Side-chain requirements for a minibinder against a GIY-YIG domain

A protein surface that mixes nonpolar and polar groups poses a double problem: a binder must shield the former from water while replacing the hydrogen bonds it takes from the latter. The site examined here, on a GIY-YIG catalytic domain protein from Neisseria shayeganii, was of this kind, with leucine, valine and alanine lying among charged and amide side chains. All structures and binding changes described here were predicted by computation, and none was observed experimentally.

The target sequence was: MAEAANQWCVYLIRCADDTFYCGISNRPALRWAAHCAGQAARYTRSRGVKEMRLLSVGLSRSAAGREEWRIKQLNRQQKQLLWAAVVETDRIWRQEA

The 89-residue binder began as: QAEEEARAAIARLRRILRKLRKSPAGHIGGNIDGRLNFAERNGMPPSELAEIIRGMARNPEFIEELKKARKENPEAIDELLEFLREAAQ

In silico complex, binder last:
Amino acid sequence: MAEAANQWCVYLIRCADDTFYCGISNRPALRWAAHCAGQAARYTRSRGVKEMRLLSVGLSRSAAGREEWRIKQLNRQQKQLLWAAVVETDRIWRQEA
Amino acid sequence: QAEEEARAAIARLRRILRKLRKSPAGHIGGNIDGRLNFAERNGMPPSELAEIIRGMARNPEFIEELKKARKENPEAIDELLEFLREAAQ
């Protein structure tokens, strides 16, 4: 059964040391909670997390994976630019909480 | 009327973002356009899309990051900065 095939997002987490972690999820609120609990990834557990922002939304799982791979190839400055483009007034993902 | 102004602003932004595609900063253009397209498909009116754009324009962190990326595509980033300056009013 093809549930809402375009439910995936690509996110960045700003870690406590100001590095970035990129991931995907179709349940971003639950994924964030797992990162905060140190139960989602070794990288974010070891460095701590400060904030998560959704870079892309409404993707299929395969499209989210491709975008994640592309974003992981970017340097920190390029990830910072994507991060800064997402603001509190971006209502696309907050209504899915 | 407000919808026509918002639609025109969105169209102008999209033309500027297309110019960014050929540079390392091009990922930002695709990301912004994709978020706007998603919101439109899900029924967000142009006036709310314009508010998203205004929020970006009023975000000093975003403006500073664009200036740092300027050398990657000076012409397109200068056009984007000009557009954002006008949108922030």

Each variant carried one mutation in the binder and was compared with the parent sequence, meaning the best design at that point.

The mutation Ile28 to Leu, in the binder's second helix, was predicted to be strongly affinity-enhancing. The starting design could not be placed reliably on the target, whereas the variant settled with Leu28 against the target's Leu81 and Leu82. Leucine branches farther from the backbone than isoleucine and suits a helix better, and either property may have helped. This variant became the parent sequence.

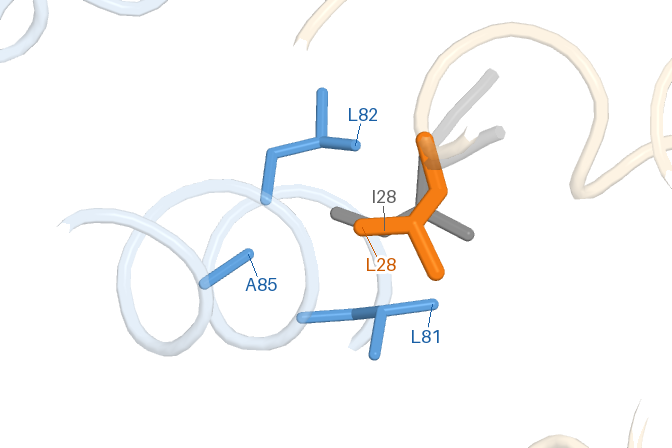
Ile28 to Leu near the target's Leu81, Leu82 and Ala85, with the old side chain in gray, the new one in orange and target residues in blue. Only one of the repeated predictions is pictured each time, with dashes for its possible hydrogen bonds; the text counts only contacts that most of the models share.

The model suggested that Leu66 to Met, in the fourth helix, would greatly hinder recognition of the target. Leu66 had rested against the target's Leu81, and with methionine no dependable complex emerged. Since both side chains are nonpolar, leucine's compact, branched shape probably mattered. The mutation was discarded.

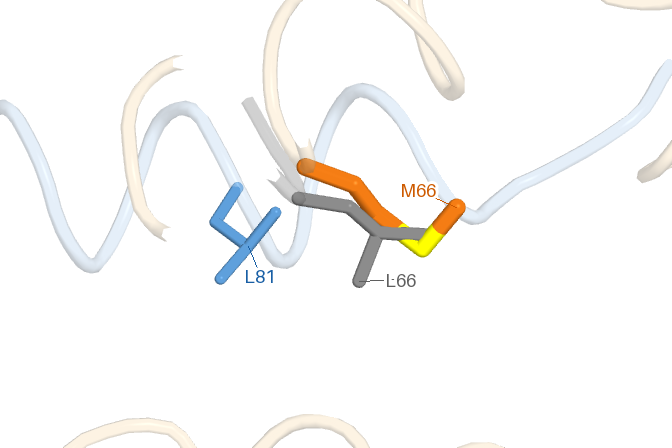
Leu66 to Met beside the target's Leu81.

Given Ala69 to Val, also in the fourth helix, the binder was expected to bind about as well as before. Alanine only grazed the target's Leu81, while valine made fuller contact with it. This extra nonpolar contact brought no evident benefit, and Ala69 was retained.

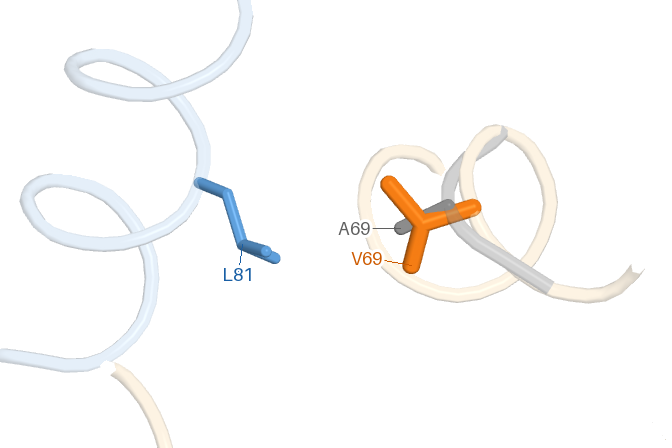
Ala69 to Val beside the target's Leu81.

With Glu61 to Lys, predicted binding deteriorated sharply. From the fourth helix, Glu61 had formed a salt bridge with the target's Arg14, hydrogen-bonded to Gln80 and lain against Ala84. Lysine cannot accept a hydrogen bond through its side chain and would bring positive charge toward the arginine, which may explain why the binding mode became uncertain. Glutamate was kept.

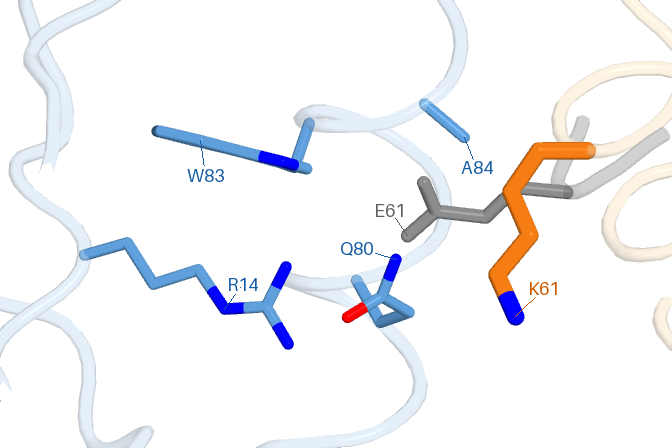
Glu61 to Lys with the target's Arg14, Gln80, Trp83 and Ala84.

The binder bearing Glu65 to Val was predicted to adhere far less well than the parent sequence. Glu65, a turn farther along the same helix, had lain across the target's Gln80 and Leu81, and the variant had no well-defined placement. Valine may have been too short to cover these residues, or less suited to the helix. It was not adopted.

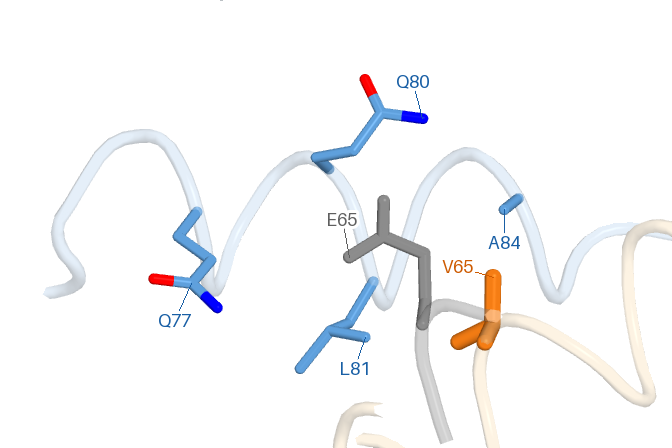
Glu65 to Val with the target's Gln77, Gln80, Leu81 and Ala84.

The Gly34 to Phe variant was likely to bind much less avidly than the parent sequence. Gly34, in the second helix, had only brushed the target's Val57, and with phenylalanine the model found no convincing arrangement. A rigid aromatic ring was plausibly too bulky for the space there, and glycine remained.

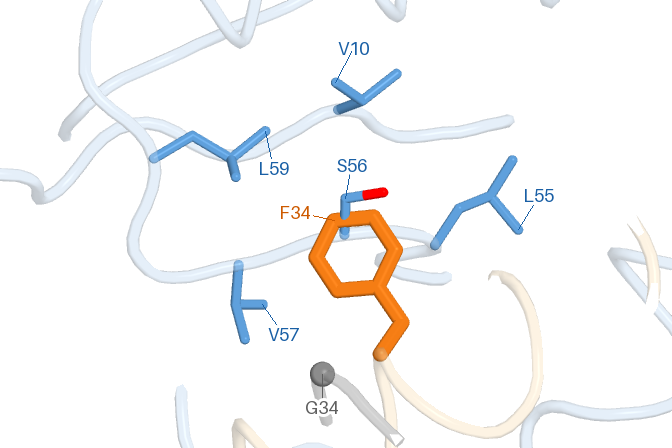
Gly34 to Phe, overlaid on the parent sequence's pose, near the target's Leu55, Ser56, Val57 and Leu59.

Phe62 to Ile was classed by the prediction as strongly affinity-reducing. Phe62, in the fourth helix, had covered the target's Leu81, Ala84 and Ala85, and the variant could not be positioned with confidence. The small alanines presumably offered a shallow surface that suited a broad ring better than a branched aliphatic group. The parent sequence was unchanged.

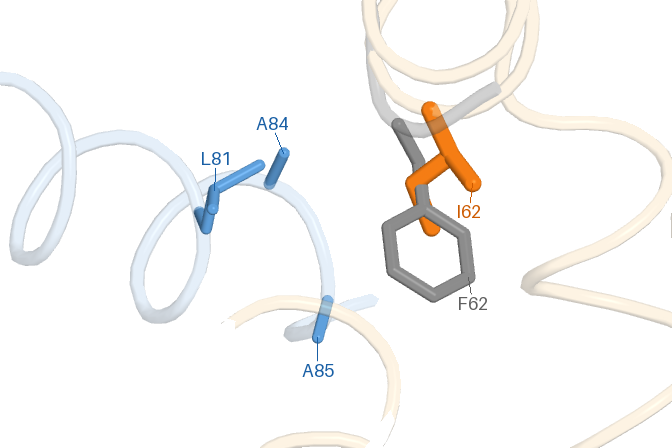
Phe62 to Ile with the target's Leu81, Ala84 and Ala85.

The model indicated that His27 to Gln, in the second helix, would greatly enhance recognition. Histidine had leaned against the target's Arg70 and Leu82. Glutamine kept the Leu82 contact, added contacts with Glu67 and Ile71, and hydrogen-bonded to both Glu67 and Arg70. Its flexible amide can donate to a carboxylate while accepting from an arginine, which probably suited this oppositely charged pair. Gln27 joined Leu28 in the parent sequence.

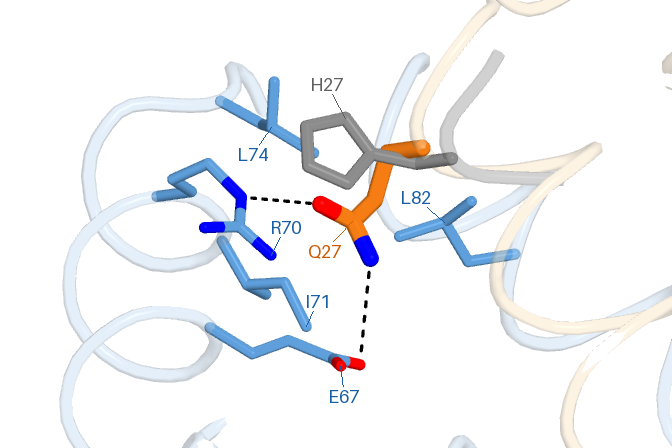
His27 to Gln among the target's Glu67, Arg70, Ile71, Leu74 and Leu82.

If given Asn31 to Val, a turn along that helix, the binder was expected to bind far worse. Asn31 had touched the target's Leu55 and hydrogen-bonded to Ser56 and Glu67. Valine kept Leu55 and reached Leu82 but could form neither bond. The binder's Gln27 also lost its hold on Glu67, and Ile32 left the target's Ala85. New contacts elsewhere apparently did not compensate for the disrupted polar network, and asparagine stayed.

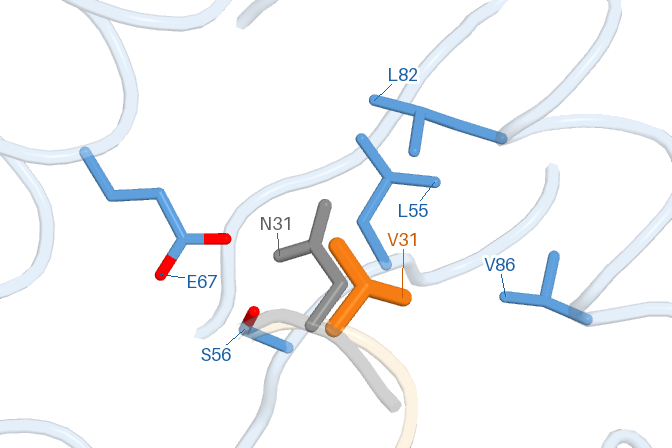
Asn31 to Val with the target's Leu55, Ser56, Glu67, Leu82 and Val86.

With Leu66 to Lys, computed binding fell far below that of the parent sequence. Leucine's contact with the target's Leu81 gave way to an unresolved binding mode. A charge would be costly to bury there, although the methionine result suggested that losing leucine's shape might be damaging enough. Leu66 was again retained.

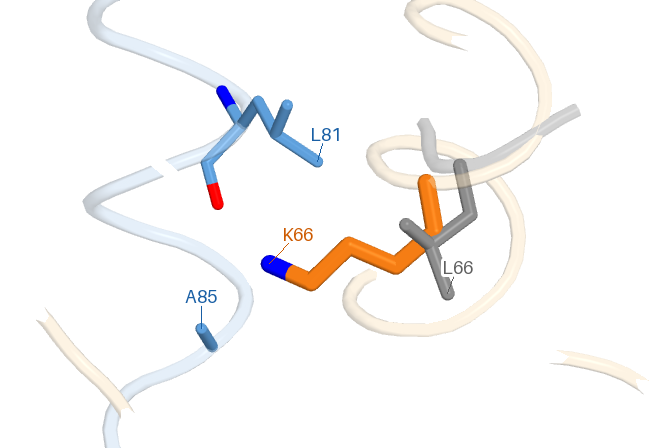
Leu66 to Lys, overlaid on the parent sequence's pose, near the target's Leu81 and Ala85.

The binder bearing Gly34 to Asn was predicted to hold the target better than the parent sequence did. Glycine made no persistent contact in this background, while asparagine lay against the target's Ser56 and hydrogen-bonded to the backbone of Val57. Unlike phenylalanine, a small amide could apparently fit the gap and pair with exposed main chain. Asn34 was carried forward with Gln27 and Leu28.

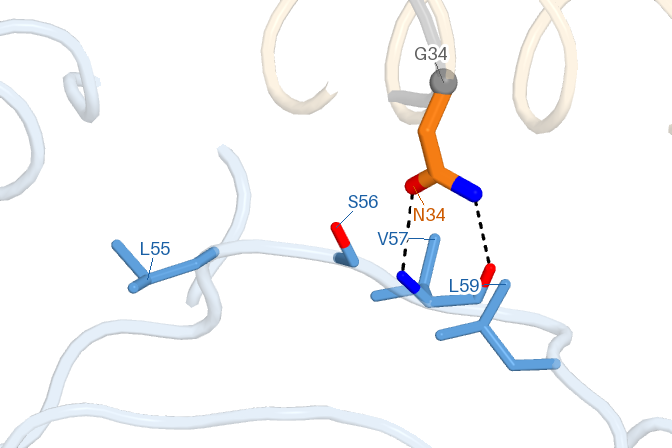
Gly34 to Asn with the target's Leu55, Ser56, Val57 and Leu59.

The Glu61 to Phe variant was expected to bind much less avidly. In the current parent sequence, Glu61 hydrogen-bonded to the target's Gln80 and touched Ala84. Phenylalanine kept only the Ala84 contact, and the binder shifted on the target. Together with the lysine result, this suggested a need for a hydrogen-bond acceptor here, and glutamate remained.

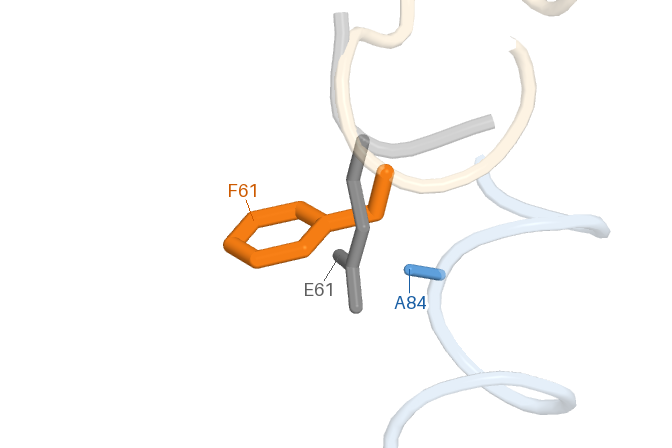
Glu61 to Phe near the target's Ala84, with the previous binder overlaid on the new pose.

Gln27 to Phe was predicted to be markedly affinity-reducing. Glutamine's side-chain hydrogen bonds to the target's Glu67 and Arg70 disappeared, leaving a bond from the binder's backbone to Arg70, while the ring lay against Leu74, Gln78, Leu81 and Leu82. The binder's Asn31 gained a bond to Arg70 but lost contact with Leu55. Broader packing seemingly could not replace the amide's pairing, so Gln27 was kept.

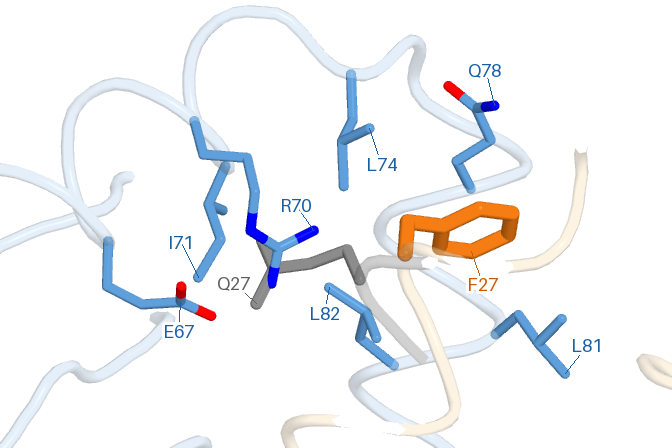
Gln27 to Phe with the target's Glu67, Arg70, Ile71, Leu74, Gln78, Leu81 and Leu82.

The model suggested that Gly30 to Arg, in the second helix, would leave recognition essentially unaffected. Glycine had no lasting contact. Arginine formed a salt bridge with the target's Glu67 but also lay against the like-charged Arg70. Among other rearrangements, the binder's Gln27 lost its hydrogen bond to Arg70, and Asn31 its bond to Glu67. Gains and losses appeared to cancel, and the mutation was not retained.

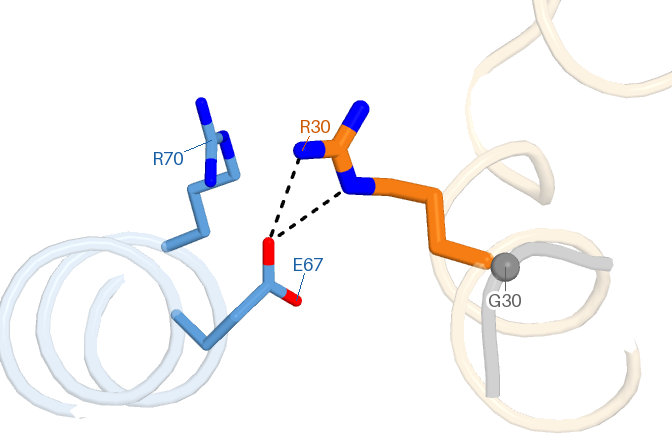
Gly30 to Arg beside the target's Glu67 and Arg70.

Given Ile32 to Arg, the binder was likely to bind far worse. Ile32, in the second helix, had sat against the target's Ala85, and the variant lacked a reliable placement. A long, charged side chain was presumably ill suited to this nonpolar contact. Isoleucine stayed in place.

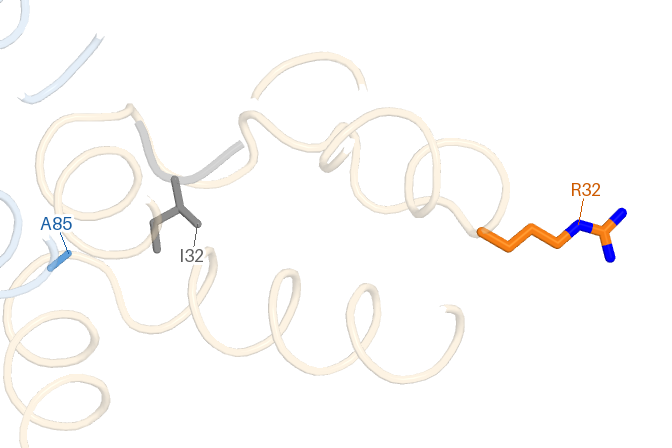
Ile32 to Arg, overlaid on the parent sequence's pose, near the target's Ala85.

With Phe62 to Ala, predicted binding declined. Of the ring's contacts with the target's Leu81, Ala84 and Ala85, alanine preserved only that with Ala85. The binder's Ile32 reached Val87, and Arg35 exchanged its bonds to the backbone of Leu55 and Ala85 for one to that of Leu54. Reduced coverage probably caused the decline, so phenylalanine was kept. The contacts did not explain why the penalty was milder than for isoleucine, which had been tested in an earlier parent sequence.

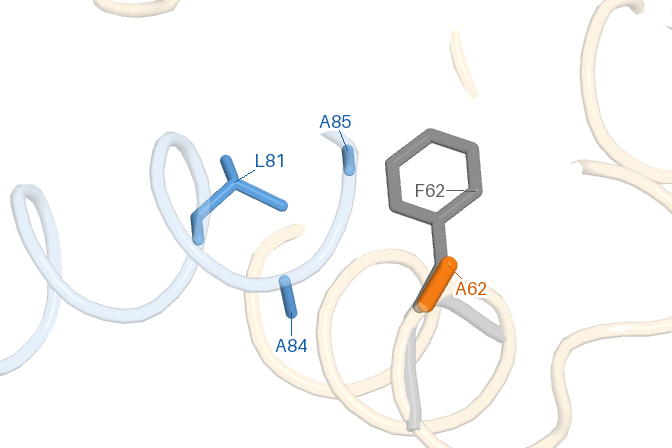
Phe62 to Ala with the target's Leu81, Ala84 and Ala85.

The best design overall combined Ile28 to Leu, His27 to Gln and Gly34 to Asn. It had a confidently modelled interface and was predicted to bind far better than the starting design.

Its sequence was: QAEEEARAAIARLRRILRKLRKSPAGQLGGNIDNRLNFAERNGMPPSELAEIIRGMARNPEFIEELKKARKENPEAIDELLEFLREAAQ

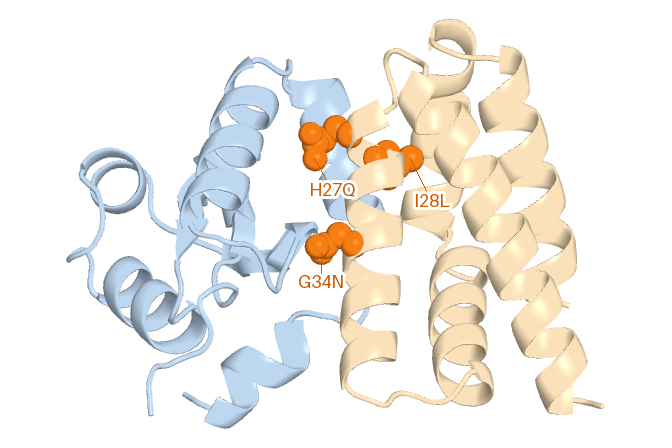
The whole final complex, with the target in pale blue, the binder in pale orange and side chains differing from the start as orange spheres.

The predictions favored a nonpolar center of closely specified shape, covering the target's Leu81, Leu82, Ala84 and Ala85. The binder supplied this through leucines at 28 and 66, isoleucine at 32 and an aromatic ring at 62, with the long side chain of Glu65 lying over the target's Gln80 and Leu81. The binder's Arg35, Phe38 and Asn59 also contacted the target but were never varied, so their importance remained untested.

Around that center, the predictions favored hydrogen-bonding side chains: glutamine at 27 for the target's Glu67 and Arg70, asparagine at 31 for Ser56 and Glu67, asparagine at 34 for the Val57 backbone, and glutamate at 61 for Gln80. They disfavored nonpolar replacements at 27, 31, 61 and 65, a bulky ring at 34, positive charge at 32, 61 or 66, and even nonpolar substitutes for Phe62 or Leu66. Added contacts at 30 and 69 brought no predicted gain.